# A nanobody against an Enterococcus PTS IIA protein

The target was the cellobiose-specific IIA component of the Enterococcus phosphotransferase system (PTS). The site was a helical surface mixing acidic, basic and nonpolar side chains.

Target sequence: MDSEKIQEISFELILASGDARTMIHQAFEQMRISSCQEAQELLDTANDSLVKAHRIQSKMLQEYASGTSFTCDILLIHAQDHLMTTMTLREVALEMLRIYQKMNRLEEAIQCRSADGE

Starting nanobody: EVQLLESGGGLVQPGGSLRLSCAASGFTFENYSMSWVRQAPGKGPEWVSGINALDDSTYYARSVEGRFTISRDNSKNTLYLQMNSLRAEDTAVYYCAKIAGFGEPTSADNYDHRGQGTLVTVSS

Structure prediction before any mutation:
């Protein structure tokens, strides 16, 4: 794979990771204001960007494993780091969403108990 | 709106076979890992099998490995579980689950949506 193709792939990975990271941070903001449905939708949109990028990376790894000549440069390493850390951030955001959803259900149960005349 | 609808359950004799289906809608099916989780009466949920969205890698609980086969048809938004050599211990409600993360789809509780389930009874 030539260096021009590797550079093109690297920028595509960085762009997709950046778009996903923005949506993940927006999902955190929505969680803080109890908008868990909108947070889930943002994390789903981020997933679509990350899956596309990850499939490109996986195809490149398969070509390497099959003996394709490959020049690794610093931009590609940086791009993979961006992708992997963004995927991890989304995974953490999904766990945080579950926590907020549980907290909201508990808060609702407390309010229902109060409304029953307690 | 995510919807998962399981079908294909029923009563079968030990050693028999069943094929479960899960019709999915409301999300980009091909971009999500999927799994099957089962729950026997009076027991907690047990992970059965999973399929990874990124490379279609398949994973099985030790108790079903060699007997069950998970597959998906992205053009029909459908997940399948082929169950062969069924045993009494396979009796459970089987649930289809949409997996939220990129990790291996090997957890009974790491999902964002689950269907209502289909009952599989293995009895002589």

All structures and binding outcomes here were computed, not measured. Numbering runs sequentially along each chain, without an antibody scheme. Each trial changed the running best nanobody, initially the starting design.

## The CDR1 and CDR2 loops and their surroundings

Trial 1 made Tyr32Arg, replacing a tyrosine that lay against target Asn47 and hydrogen-bonded to the backbone of target Asp44. Per the model, the change probably impaired recognition severely. No reliable binding geometry emerged, perhaps because flexible arginine could not stand in for the ring.

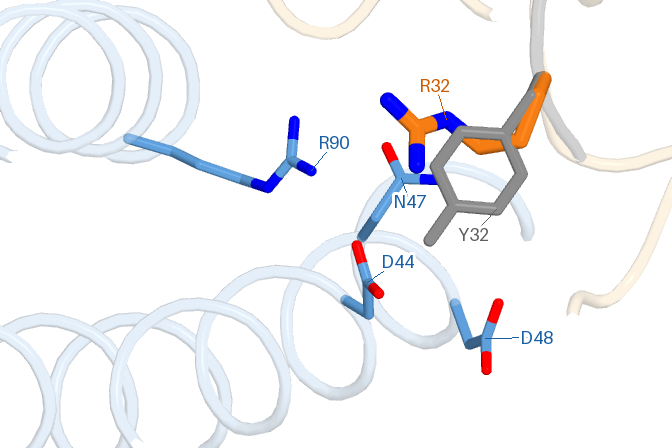
Tyr32Arg overlaid on the earlier pose, old side chain gray and new orange, with target Asp44, Asn47, Asp48 and Arg90 blue. Throughout, dashed lines are the polar contacts of just the one model drawn; a bond that most other predictions lack is treated as absent in the text.

Trial 2 paired Leu54Asn with Tyr111Glu in CDR3. The leucine had rested on target Val51 and His54, while the tyrosine grazed target Arg98. Judged against the running best, the predicted hold was looser. The pose was uncertain; lost nonpolar packing was plausible, but neither change was isolated.

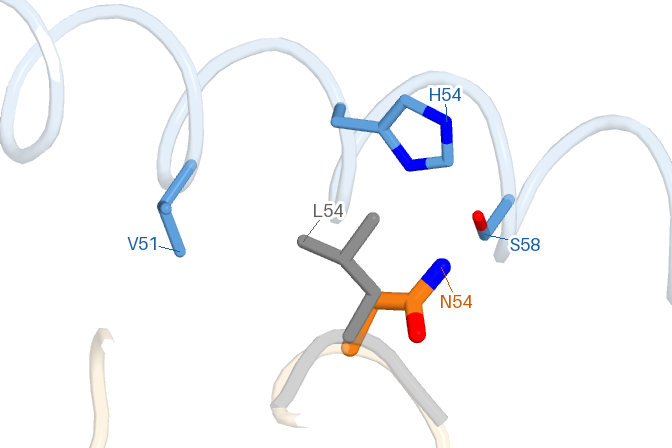
Leu54Asn overlaid on the earlier pose, near target Val51, His54 and Ser58.

Trial 3 combined Thr28Tyr and Glu30Asp. The threonine had skimmed target Asp48, and the glutamate's backbone hydrogen-bonded to target Arg55. Computed affinity fell sharply, leaving no dependable contacts to show whether the bulkier ring or the shorter acid was responsible.

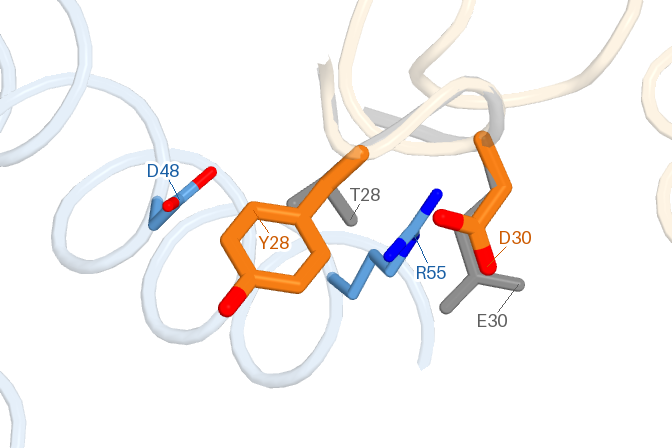
Thr28Tyr and Glu30Asp overlaid on the earlier pose, near target Asp48 and Arg55.

Trial 4 made Ala53Asp, where the binder backbone also hydrogen-bonded to target Arg55. The change greatly weakened predicted binding. The nanobody could not be placed reliably, possibly because a larger, charged group fitted poorly near nonpolar target Val51.

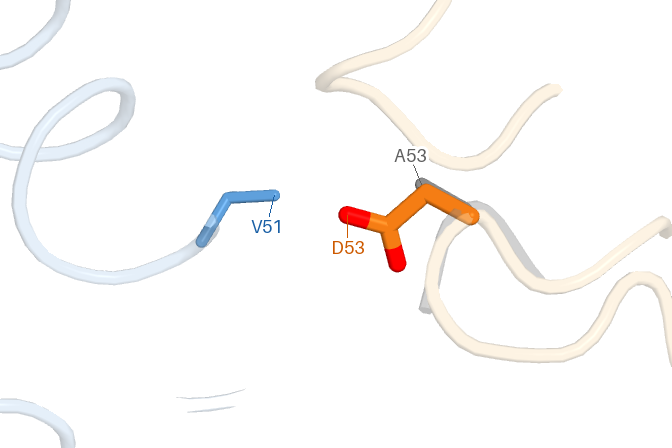
Ala53Asp overlaid on the earlier pose, beside target Val51.

## CDR3 and CDR1 along the helices

Trial 5 combined Ala100Glu and Tyr111Ser. The alanine had sat against target Leu94, its backbone hydrogen-bonded to target Arg90, and the tyrosine brushed target Arg98. The model indicated that recognition probably suffered badly. No clear pose remained; a charge beside the leucine may have been costly, though losing the tyrosine could also have mattered.

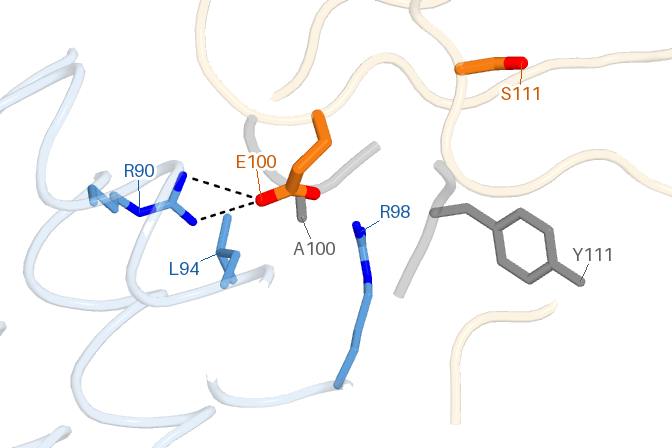
Ala100Glu and Tyr111Ser with target Arg90, Leu94 and Arg98.

Trial 6 made Asn31Asp. The asparagine had touched target Val51 and hydrogen-bonded to target Asp48 and Arg55, and through its backbone to target Asn47. Against the running best, the modelled hold was far looser, with no trustworthy pose. Aspartate lacks the amide's hydrogen-bond donor and probably repelled target Asp48.

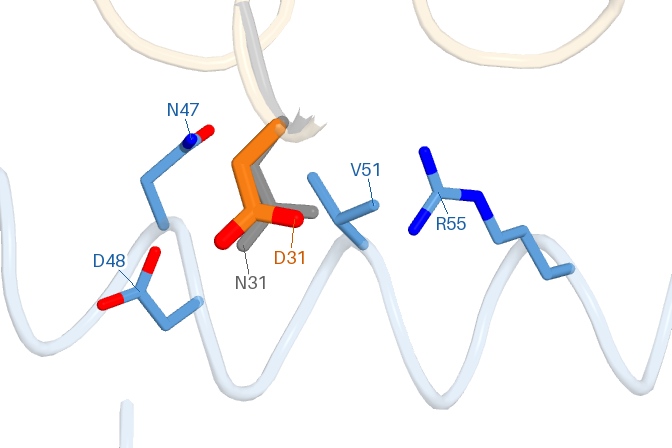
Asn31Asp overlaid on the earlier pose, near target Asn47, Asp48, Val51 and Arg55.

Trial 7 joined Ala100Leu, beside target Arg90 and Leu94, with Phe102Asn, which removed a ring from target Leu50, Val51 and Met87. Predicted affinity fell steeply, and the new contacts were unresolved. Crowding by the leucine or a polar amide on a hydrophobic patch could each have explained it.

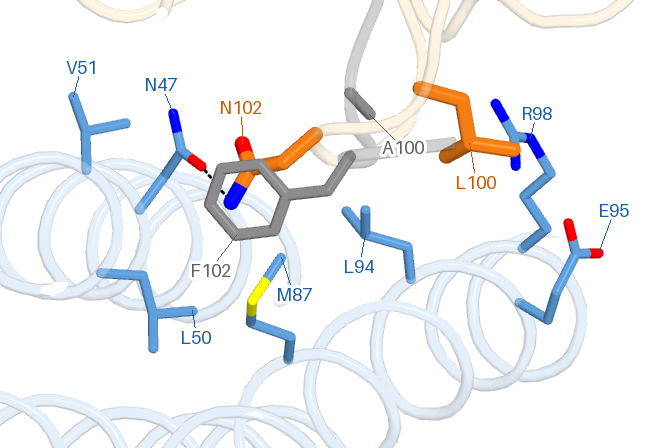
Phe102Asn and Ala100Leu with target residues including Leu50, Val51, Met87 and Leu94.

Trial 8 combined Thr28Ile and Gly101Ser. The threonine had only grazed target Asp48, and the glycine target Arg90 and Leu94. The pair improved predicted binding and was carried forward as the running best. Binder Ile28 now rested against target Asp48, while binder Ser101 lightly touched target Asn47, Arg90 and Glu91. Fuller packing may have helped, but the credit could not be divided.

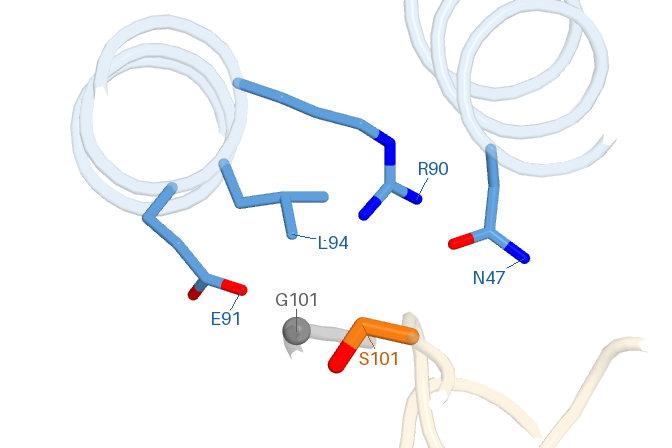
Gly101Ser with target Asn47, Arg90, Glu91 and Leu94.

Trial 9 made Ala100Val, against target Leu94, with the reversions Ile28Thr and Ser101Gly, near target Asp48 and Glu91 respectively. Per the model, recognition was probably much impaired, and no convincing pose appeared. Branched valine may have been too bulky, although the reversions also undid the previous gain.

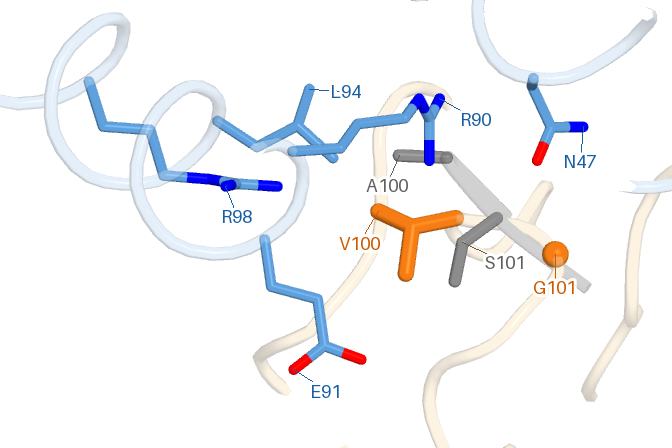
Ala100Val and Ser101Gly with target Asn47, Arg90, Glu91, Leu94 and Arg98.

## Around target Asp44

Trial 10 made Tyr32Gln with the same reversions, Ile28Thr and Ser101Gly. In the running best, the tyrosine lay against target Asp44 and Asn47 and hydrogen-bonded to target Asp48 and the Asp44 backbone. The variant's predicted hold was far looser. Its placement was uncertain, and the ring's likely contribution could not be separated from the reversions.

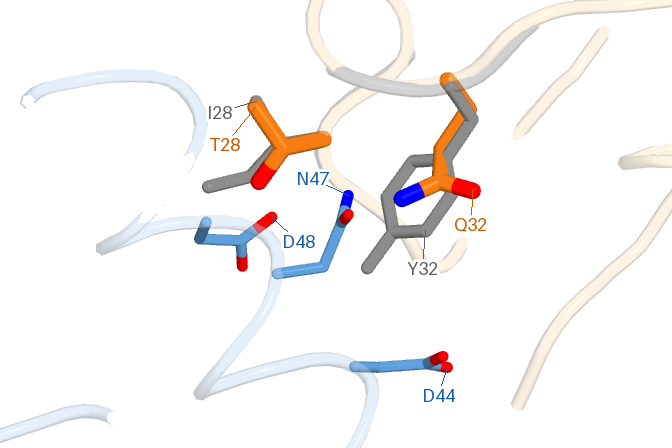
Tyr32Gln and Ile28Thr overlaid on the earlier pose, near target Asp44, Asn47 and Asp48.

Trial 11 changed that same tyrosine alone, with Tyr32His. Computed affinity dropped far below the running best, without a reliable pose. Histidine kept an aromatic ring, suggesting that tyrosine's size or the reach of its hydroxyl mattered.

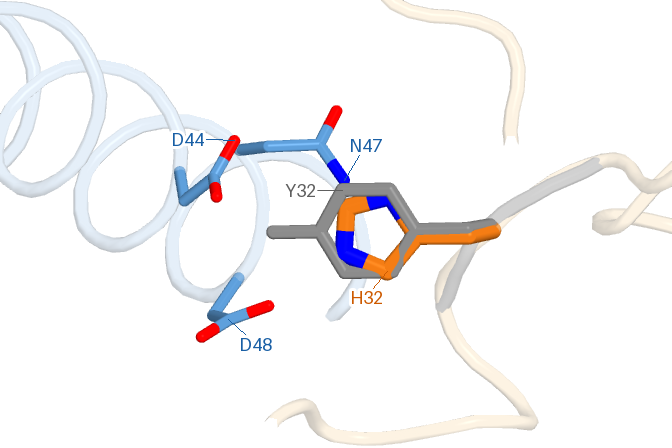
Tyr32His overlaid on the earlier pose, near target Asp44, Asn47 and Asp48.

Trial 12 made Lys98Asn, replacing a lysine salt-bridged to target Asp44. The change weakened modelled binding severely. No clear geometry emerged, but a short, neutral amide presumably lacked both the reach and the charge for that pairing.

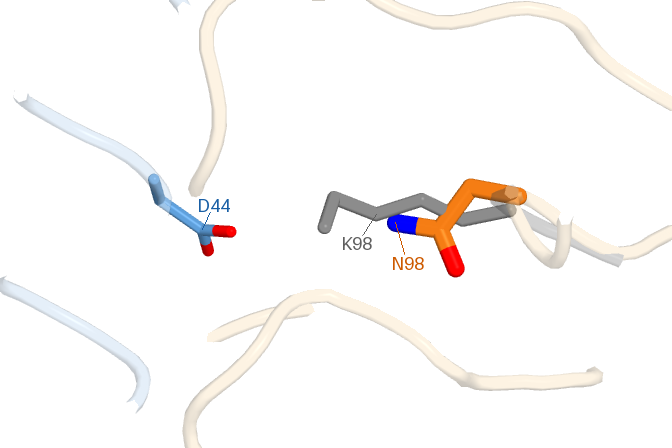
Lys98Asn overlaid on the earlier pose, beside target Asp44.

Trial 13 combined Tyr32Gln, Leu54Ile and Ser101Thr. The tyrosine had engaged target Asp44, Asn47 and Asp48, the leucine met target Val51 and His54, and the serine brushed target Asn47, Arg90 and Glu91. According to the model, recognition probably deteriorated greatly. Contacts were unresolved; losing the tyrosine fitted earlier results, though either newly beta-branched residue could have contributed.

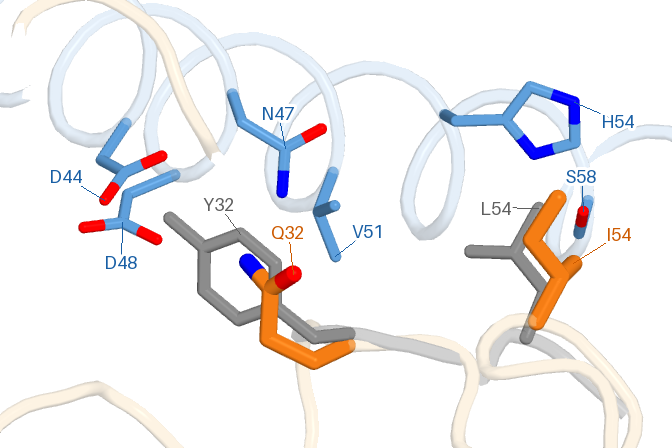
Tyr32Gln and Leu54Ile overlaid on the earlier pose, near target Asp44, Asn47, Asp48, Val51 and His54.

Trial 14 made Asp112Thr. The aspartate had hydrogen-bonded to target Gln40 and sat near the like charge of target Asp44. The predicted hold was firmer, and this variant became the running best. Binder Thr112 leaned on target Gln40. Elsewhere, binder Ser101 and the backbone of binder Phe102 gained hydrogen bonds to target Glu91, and the phenylalanine also met target Asn47. Relief of charge repulsion probably let CDR3 settle more closely.

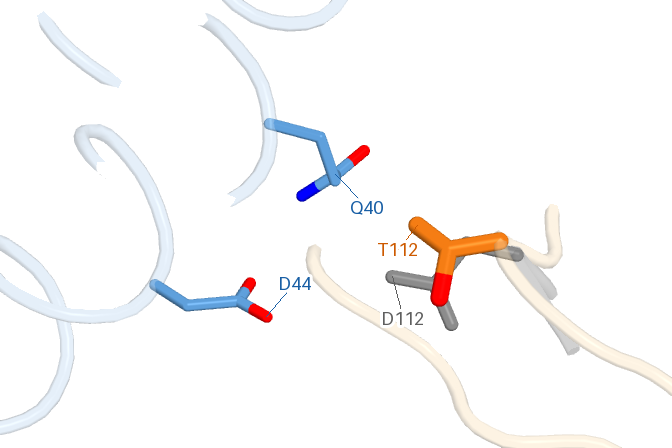
Asp112Thr with target Gln40 and Asp44.

## Around target Arg55 and Glu91

Trial 15 combined Glu30Asp and Lys98Asp. The glutamate by now had a salt bridge to target Arg55 alongside its backbone hydrogen bond, and the lysine still paired with target Asp44. Predicted affinity fell heavily, leaving no dependable pose. The charge reversal probably turned attraction into repulsion, and the shortened acid may have reached the arginine less well.

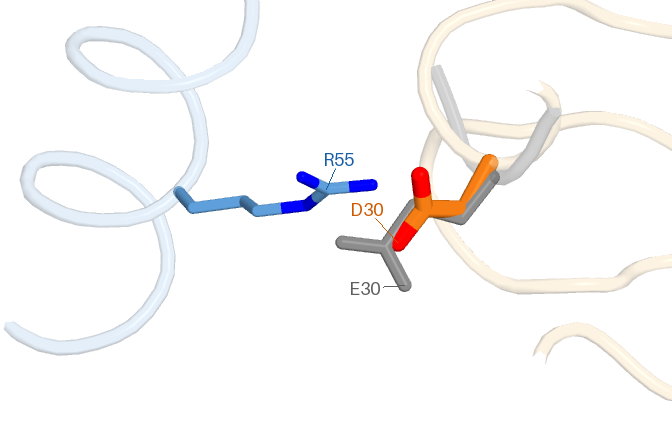
Glu30Asp overlaid on the earlier pose, beside target Arg55.

Trial 16 paired Asn31Leu with Ser101His. The asparagine had hydrogen-bonded to target Asn47, Asp48 and Arg55, and the serine to target Glu91. Together the changes greatly weakened computed binding. Placement was uncertain; leucine's lack of side-chain hydrogen bonding or histidine's bulk could have been the cause.

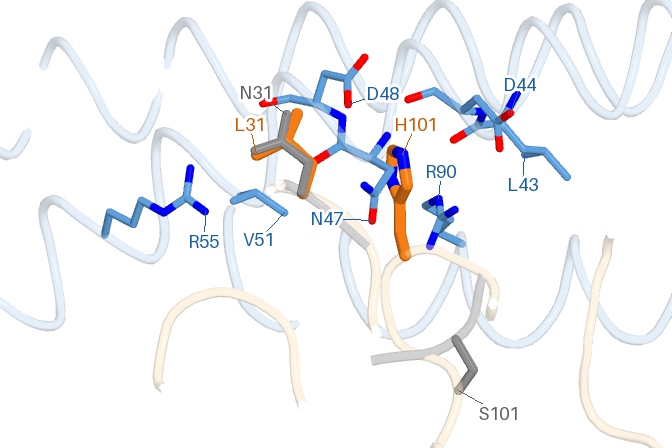
Ser101His and Asn31Leu overlaid on the earlier pose, with target residues including Asn47, Asp48, Arg55 and Arg90.

Trial 17 combined Ser101Gly, Phe102Leu and Asn110Asp. The serine had hydrogen-bonded to target Glu91 and the asparagine to target Arg98, while the phenylalanine covered target Asn47, Leu50, Val51, Met87 and Glu91. Per the model, the set probably enhanced recognition, and all three changes were kept. Binder Gly101 made only glancing contacts, and binder Leu102 retained packing with target Val51 and the backbone hydrogen bond to target Glu91. Binder Asp110 formed a salt bridge with target Arg98, which may have outweighed the lost contacts, though no change was tested alone.

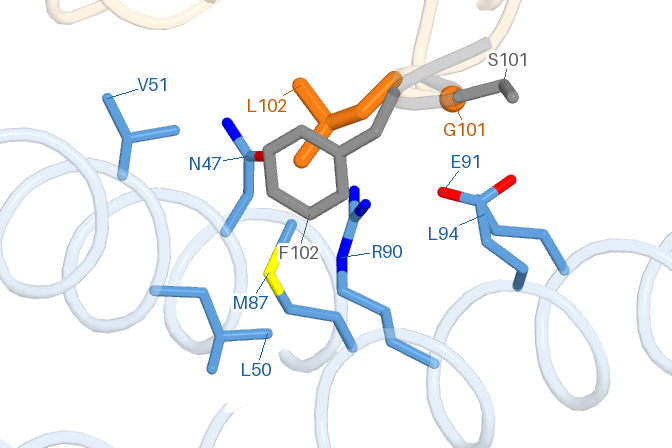
Phe102Leu and Ser101Gly with target residues including Leu50, Val51, Met87 and Glu91.

## The whole interface

The best design came from trial 17 and differed from the start by Thr28Ile, Phe102Leu, Asn110Asp and Asp112Thr. Its predicted binding was far better than the start's, with moderate confidence in the modelled interface.

Final nanobody: EVQLLESGGGLVQPGGSLRLSCAASGFIFENYSMSWVRQAPGKGPEWVSGINALDDSTYYARSVEGRFTISRDNSKNTLYLQMNSLRAEDTAVYYCAKIAGLGEPTSADDYTHRGQGTLVTVSS

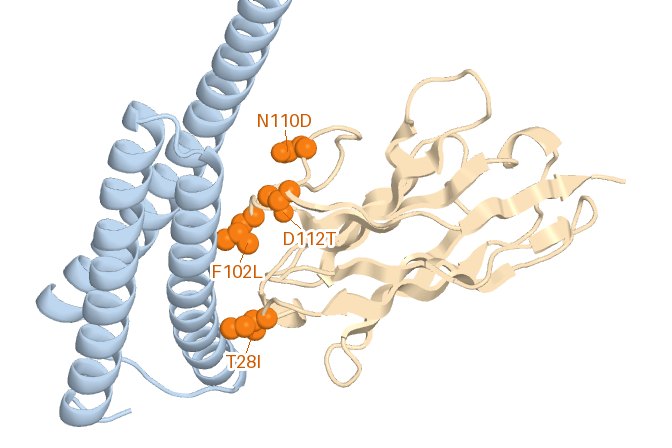
The final complex, target pale blue and binder pale orange, with side chains that differ from the start as orange spheres.

The predictions favored matching the target's charges: binder Lys98 against target Asp44, binder Glu30 against target Arg55, binder Asp110 against target Arg98, and a neutral threonine at binder position 112. They also favored the binder's Asn31 amide and Tyr32 phenol for hydrogen bonding around target Asp48. For packing, the preferred design placed binder Leu54 and Leu102 on target Val51, binder Ile28 on target Asp48, and small binder Ala100 on target Leu94, with glycine or serine tolerated at binder position 101.

Single changes argued against replacing binder Tyr32 or Lys98, and against aspartate at binder positions 31, 53 and 112. With less certainty, because the changes came in groups, the predictions also disfavored larger residues at binder position 100, a shorter acid at 30, and asparagine at 54 or 102.